The target was photosystem I assembly protein Ycf3 from the Terrabacteria group: MMNADELQKEGLRLFQEGLYDEAAQRFSEALEHFAEEGREIEAGEMLNNIALIRRKQSRWPEAVASLEEARRVFVRLGDKSREAQVLGNLGSVYASMGRRDEAIPAWQTAIATFAELEDNQRQGETLLALGVALFKNGQREAGFAAYQAGIQLVENPTPMQKFTRMLLALQMRVFGVR

The starting binder was an antibody Fv with heavy (HC) and light (LC) chains: VH: EVQLQESGPSLVKPSQTLSLTCSVTGDSLLYYRISWIRKFPGNKLEYMGYIGHEGRTFYHPSLKSRISITRDTSKNQYYLQLNSVTTEDTATYYCASLGRGVWGAGTTVTVSS VL: DIVLTQSPATLSVTPGDSVSLSCRASQSVDKYLHWYQQKSHESPRLLIKYATELMSGIPSRFSGSGSGTDFTLSINSVETEDFGMYFCQQSYTDLLTFGGGTKLEIK

Structure prediction before any mutation:
Amino acid sequence: MMNADELQKEGLRLFQEGLYDEAAQRFSEALEHFAEEGREIEAGEMLNNIALIRRKQSRWPEAVASLEEARRVFVRLGDKSREAQVLGNLGSVYASMGRRDEAIPAWQTAIATFAELEDNQRQGETLLALGVALFKNGQREAGFAAYQAGIQLVENPTPMQKFTRMLLALQMRVFGVR
Amino acid sequence: EVQLQESGPSLVKPSQTLSLTCSVTGDSLLYYRISWIRKFPGNKLEYMGYIGHEGRTFYHPSLKSRISITRDTSKNQYYLQLNSVTTEDTATYYCASLGRGVWGAGTTVTVSS
Amino acid sequence: DIVLTQSPATLSVTPGDSVSLSCRASQSVDKYLHWYQQKSHESPRLLIKYATELMSGIPSRFSGSGSGTDFTLSINSVETEDFGMYFCQQSYTDLLTFGGGTKLEIK
Repeated sequence: MMNADELQKEGLRLFQEGLYDEAAQRFSEALEHFAEEGREIEAGEMLNNIALIRRKQSRWPEAVASLEEARRVFVRLGDKSREAQVLGNLGSVYASMGRRDEAIPAWQTAIATFAELEDNQRQGETLLALGVALFKNGQREAGFAAYQAGIQLVENPTPMQKFTRMLLALQMRVFGVR
Repeated sequence: EVQLQESGPSLVKPSQTLSLTCSVTGDSLLYYRISWIRKFPGNKLEYMGYIGHEGRTFYHPSLKSRISITRDTSKNQYYLQLNSVTTEDTATYYCASLGRGVWGAGTTVTVSS
Repeated sequence: DIVLTQSPATLSVTPGDSVSLSCRASQSVDKYLHWYQQKSHESPRLLIKYATELMSGIPSRFSGSGSGTDFTLSINSVETEDFGMYFCQQSYTDLLTFGGGTKLEIK
């Protein structure tokens, strides 16, 4: 009935409508078709999308399993950018599970990889995620430092990110005048 | 270097259930469909069905009432059950990842009264 | 069901001959037609994917053409290792079907 690209588009529509099990089914069908067509990058992206759905549903073990599967795909293909993006998502899922000892290394590896690739935007966004998680966990100084570094790298900040960037600049001028 | 290997009985009596296992080694095929295909005497190939990512199945309509395809992802194994067999089910059975073009060696099953 | 009709049933040729094998679908399968080789006591081997895409490791003497309902597998200058059965298979629907096969044999 639908080809792989149509299934992907339908999965996105269903996800936006909150029909999570239906969206995951469409992404799973798209995944199989992409794989059969030799479009393995797109297959890995569907695994990532399924994981994000499972995270939305608080189905943490399934989210981790799908992201680990996506990670294996991108490692085999040598796609370091998508590998790092998956690691960033893994960090977020581990953090939602309260598993800081897995979240921090995943984010740190992703950040280092984005730095190597000179992908400032994704490096910055991952630093922001790390910073927020550290701050929420009571590691205020480490969280603030990561968040500050992330803000300086993001090219299209949200209004709240712009406001935070301004506050960090003010703090540094007061602190570093000496 | 993915390899598929079918295993199970070579002889089954009519009315019994045929149960086959497909073992995958060398790499994981979790996001590929795993299909079961059989070749009858006289070289006719028949597609029996598949199991896909997250366990969704499709079955040949003529077999739907008596076929079951399942898996155990922790063992990297896939299973075919075919109930109420007759001599017409005598065939060589293959598991395959058709998208990868990888087939098992096949296992010949004779249904004899 | 989509019926795939292969012709001829048997081709007898001498090594070095060039041959064409036909597969006709009972309805359009677009590009979703694939070609397999099966030698005695071996599993099927995928030669051509999506009517025309030669699989890695398959000799360039093999080629595929066609779309819709009429498909051809061509072997330019048959070699002795090419003798065996050839099947077409469609994946246009979830109910995959195979052709009856063409036996390529030595004359």

The site was a largely helical surface, where target E29, E32, E36, E37 and E69 lay alongside nonpolar L31, A35, L47 and V73 and basic R54 and R76. Numbering is sequential along each chain rather than by an antibody scheme, and binder residues are marked HC or LC. All structures and changes in binding described here were computed, not measured.

## Candidate 1

In simulations, the HC D27S+Y31R+H53N variant was predicted to bind less favorably than the starting design. HC Y31 had rested against target L31, A35, A43 and V73, while HC H53 had hydrogen-bonded to target S28, E32 and E69. HC D27 had no stable contact. The variant could not be placed reliably, possibly because both rings had given way to less suitable polar groups.

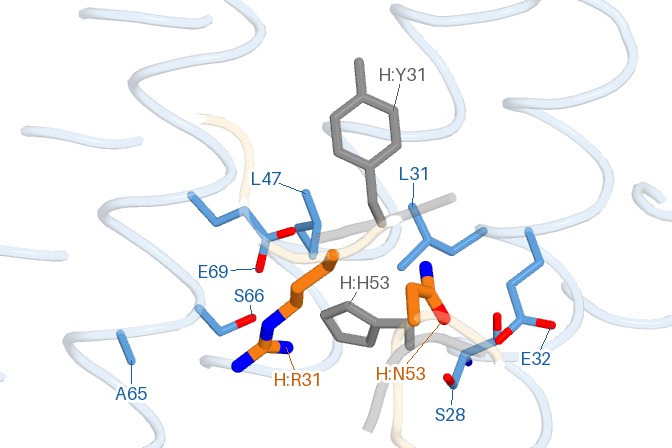
HC Y31R+H53N overlaid on the earlier pose near target S28, L31, E32 and E69, with old side chains gray, new ones orange and target residues blue. Dashes in these pictures mark polar contacts in a single prediction; only those that persist from model to model count as bonds in the text.

## Candidate 2

The binder with HC R33Y+G52P+R56K was a weaker predicted hit than the running best. Both arginines had formed salt bridges with target E32, and HC R56 also with target E29. Tyrosine removed a complementary charge, and proline constrained the backbone beside target E32. Either may have contributed, but the resulting pose was uncertain.

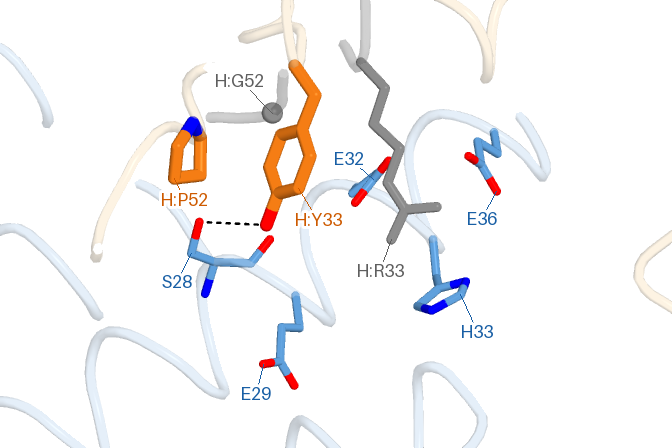
HC R33Y+G52P with target S28, E29, E32 and E36.

## Candidate 3

The HC L30P+R56F + LC Y50G variant showed reduced predicted binding. HC L30 had lain against target E69, and LC Y50 against target E37. The replacements removed those side chains along with the charge HC R56 offered target E29 and E32. No dependable pose emerged to separate these effects.

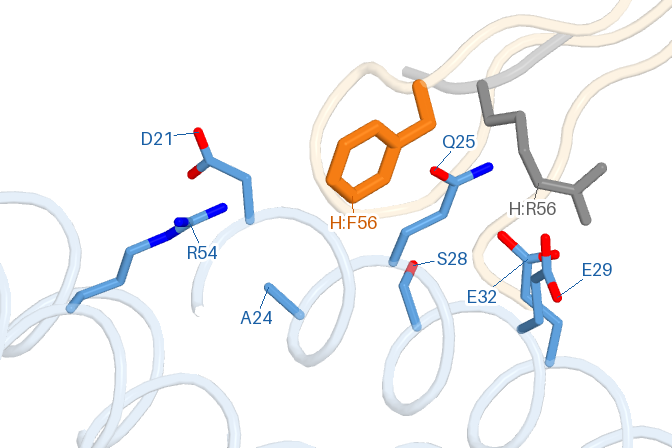
HC R56F with target S28, E29 and E32.

## Candidate 4

In simulations, HC Y32W was predicted to bind more favorably and became the running best. Like tyrosine, tryptophan rested on target A35, and its larger ring may have covered that small nonpolar residue better. The contacts did not clearly explain the gain, however: HC L30 loosened from target E69, and HC R100 approached the like-charged target R76.

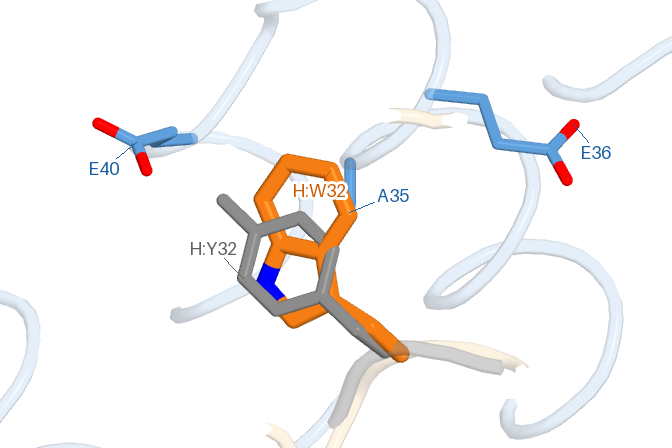
HC Y32W with target A35, E36 and E40.

## Candidate 5

The binder with HC G52S was a much weaker predicted hit than the running best. Glycine had only grazed target E32, yet this replacement alone left the complex without a reliable pose. The position probably had no room for a side chain or needed a backbone shape that favors glycine.

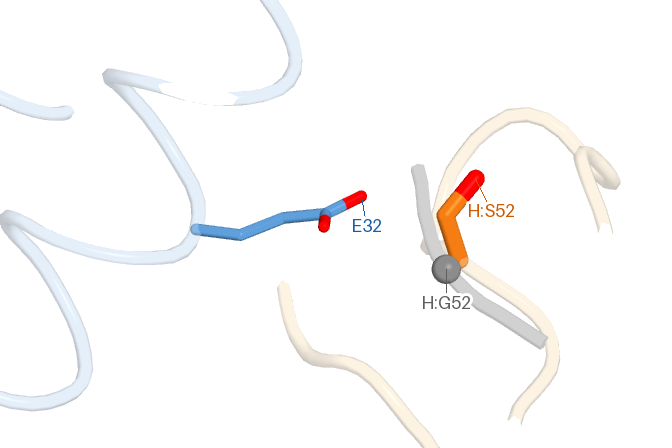
HC G52S overlaid on the earlier pose beside target E32.

## Candidate 6

The HC L30A+H53V+R56S variant showed greatly reduced predicted binding, and its placement was uncertain. HC L30 had been marginal, but valine could not reproduce the side-chain hydrogen bond from HC H53 to target S28. Serine likewise could not replace the salt bridges of HC R56. These losses together plausibly accounted for the decline.

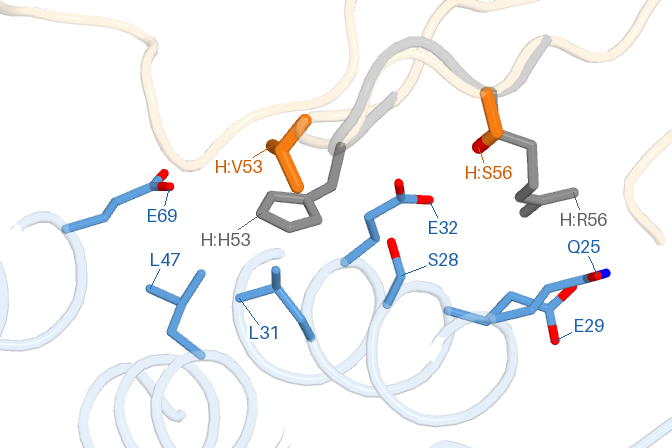
HC H53V+R56S overlaid on the earlier pose near target S28, E29, L31 and E32.

## Candidate 7

In simulations, HC W32Y+G52R+E54L was predicted to bind far less favorably than the running best, with no trustworthy pose. It gave up the tryptophan over target A35 and the salt bridge from HC E54 to target R54. Given the result for serine, arginine at HC 52 may have been disruptive enough by itself.

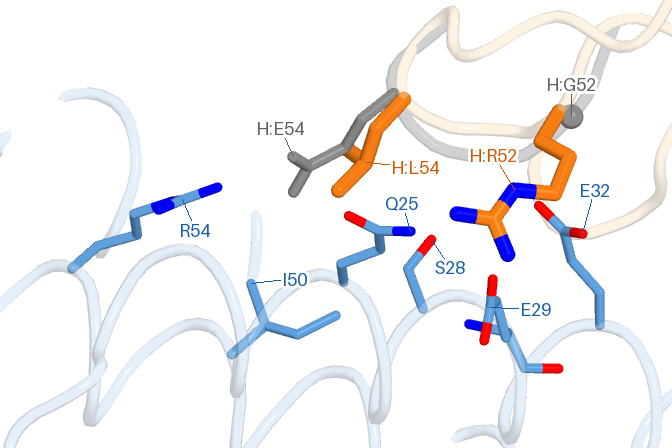
HC G52R+E54L overlaid on the earlier pose near target E32, I50 and R54.

## Candidate 8

The binder with HC L30F+G55D + LC Y50F was a much stronger predicted hit and became the running best. Whereas HC L30 had skimmed target E69 and R72, phenylalanine settled against target L47, A65 and E69, apparently reaching a nonpolar patch. LC F50 gave up tyrosine's hydrogen bond to the target E36 backbone but lay against both target E36 and E37. HC D55 made no lasting contact.

Elsewhere, HC R100 no longer lay near target R76, although HC Y31 lost its hydrogen bond to that residue. The new packing at HC 30 was a plausible source of the gain, but no replacement was tested alone.

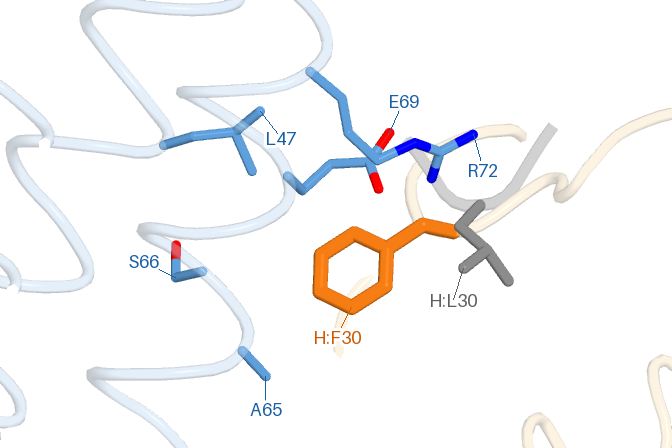
HC L30F with target L47, A65 and E69.

## Candidate 9

The HC F30S+E54D + LC Y92R variant showed sharply reduced predicted binding and could not be positioned with confidence. Serine removed the ring that had covered target L47 and A65, while aspartate shortened the side chain reaching target R54. LC Y92 had only brushed target M1. Lost nonpolar packing was a likely contributor.

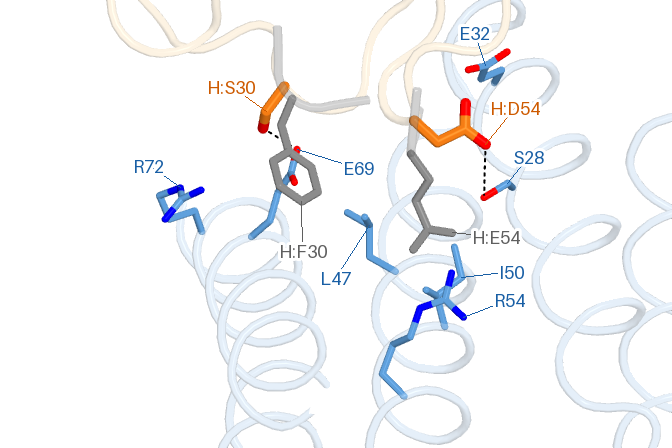
HC F30S+E54D with target L47, R54 and E69.

## Candidate 10

In simulations, HC F30Y+R56T + LC K49R was predicted to bind far less favorably than the running best. Tyrosine added a hydroxyl to the ring facing target L47 and A65, and threonine removed the charge paired with target E32. Arginine altered the group that had hydrogen-bonded to the target E36 backbone. With the pose unresolved, no single cause could be identified.

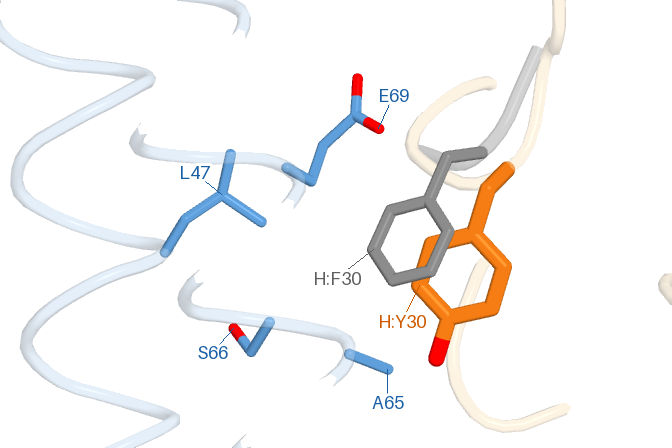
HC F30Y overlaid on the earlier pose near target L47, A65 and E69.

## Candidate 11

The binder with HC I34V+L98F + LC L96W was a stronger predicted hit and became the running best. None of the replaced residues had a persistent target contact. Afterward only HC F98 did, lying against target E36, while HC W32 lost its contact there and HC H53 its packing against target S28. The ring may have covered the glutamate's aliphatic stem, though the other replacements could have helped indirectly.

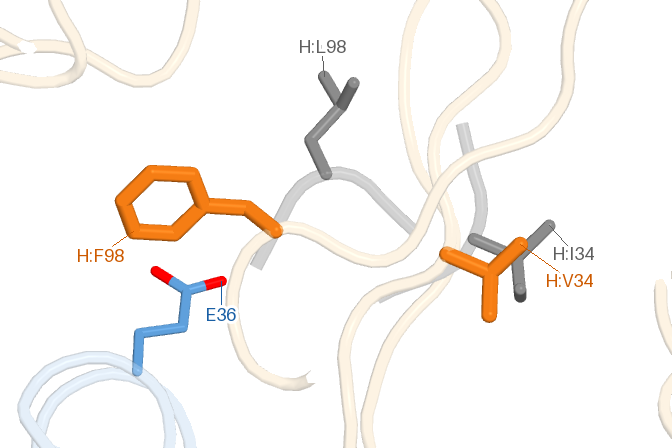
HC I34V+L98F with target E36.

## Candidate 12

The HC H53S+E54L+G99A variant showed reduced predicted binding in a shifted pose. HC S53 hydrogen-bonded to target E32 but lacked histidine's contacts with target S28 and L31. HC L54 traded the salt bridge with target R54 for contact with target Q25, and HC A99 just reached target A35. HC Y31 left target A35 and V73, and HC D27 approached the like-charged target E69, suggesting a poorer overall fit.

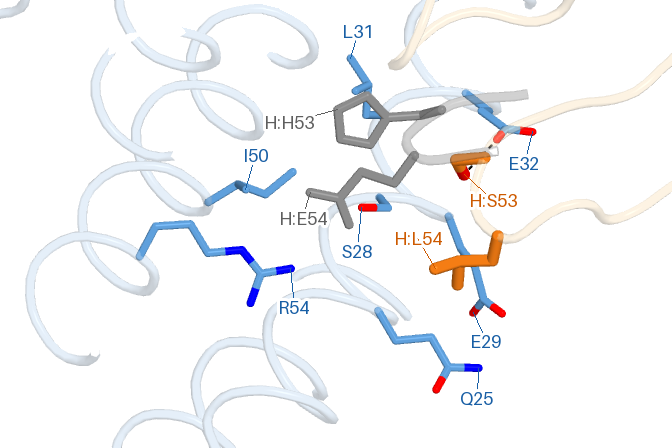
HC H53S+E54L with target Q25, S28, L31, E32 and R54.

## Candidate 13

In simulations, HC Y31I+E54L+R56N was predicted to bind about as favorably as the running best, which was retained. HC I31 kept none of tyrosine's contacts. HC L54 and N56 gave up their predecessors' salt bridges and lay against target A24 and S28, and target Q25, respectively. The binder shifted so that HC D27 paired with target R76 and HC L29 met target R72 and V73, which may have offset the losses.

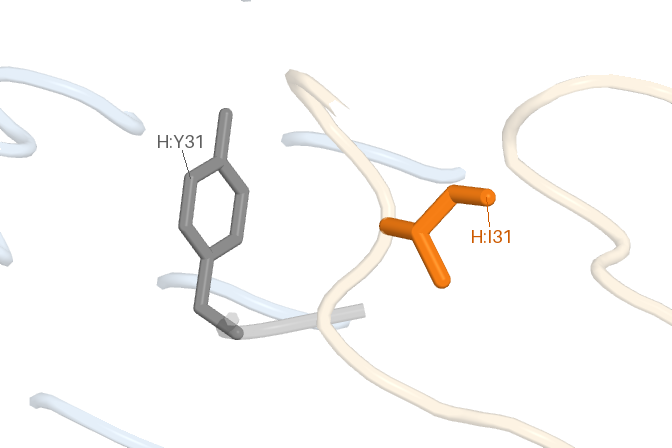
HC Y31I, with the earlier binder overlaid on the new pose and no target residue near enough to draw.

## Candidate 14

The binder with HC W32Y+G99A + LC F50Y was a weaker predicted hit than the running best. HC Y32 still met target A35, and HC A99 made firmer contact with target E36 than glycine had. However, LC Y50 retained only target E37, and HC R56 lost its hydrogen bond to target S28. The decline was consistent with the earlier preference for tryptophan at HC 32, without isolating it.

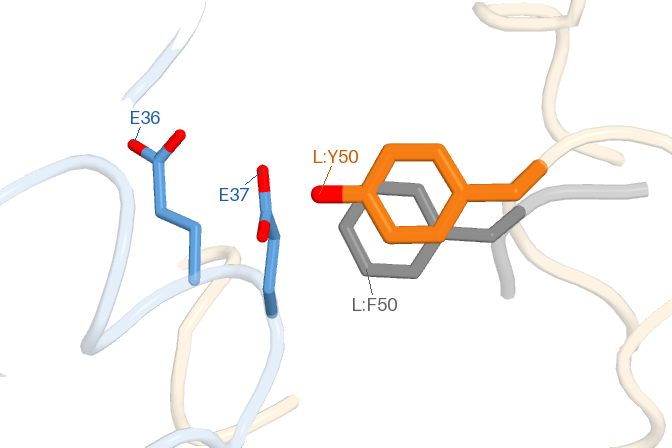
LC F50Y with target E36 and E37.

## Final design and target preferences

Candidate 11 was the best overall, with a confidently modelled interface and far better predicted binding than the start. It carried HC L30F+Y32W+I34V+G55D+L98F and LC Y50F+L96W.

Its sequence was: VH: EVQLQESGPSLVKPSQTLSLTCSVTGDSLFYWRVSWIRKFPGNKLEYMGYIGHEDRTFYHPSLKSRISITRDTSKNQYYLQLNSVTTEDTATYYCASFGRGVWGAGTTVTVSS VL: DIVLTQSPATLSVTPGDSVSLSCRASQSVDKYLHWYQQKSHESPRLLIKFATELMSGIPSRFSGSGSGTDFTLSINSVETEDFGMYFCQQSYTDLWTFGGGTKLEIK

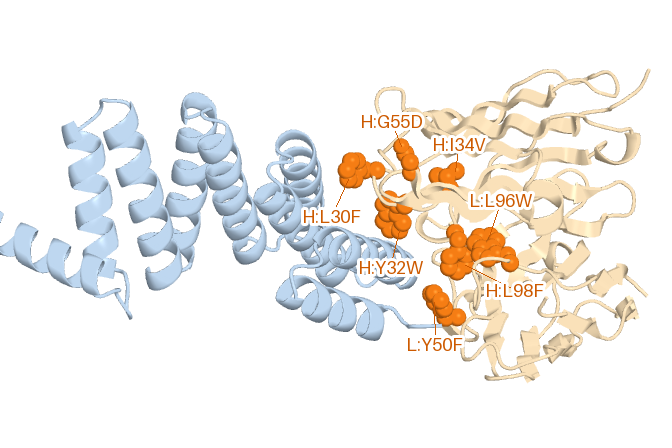
The final complex, with the target pale blue, the binder pale orange and side chains that differ from the start shown as orange spheres.

The predictions favored aromatic coverage of the target's nonpolar patches: HC F30 over target L47 and A65, HC Y31 across target L31, A35 and V73, and HC W32 on target A35. HC F98 and LC F50 extended this coverage to target E36 and, for the latter, E37. Among these, only tryptophan at HC 32 was tested alone.

The favored pose also matched the target's polar groups. HC R33 and R56 paired with target E32, HC E54 with target R54, HC H53 with target S28 and E32, and LC K49 with the target E36 backbone. HC Y31, E54 and R56 could be replaced together in a shifted pose, though without predicted gain.

The clearest thing to avoid was a side chain in place of HC G52. Combinations that shrank HC 30, replaced HC H53 or removed the positive charges facing target E32 also generally fared worse in the predictions.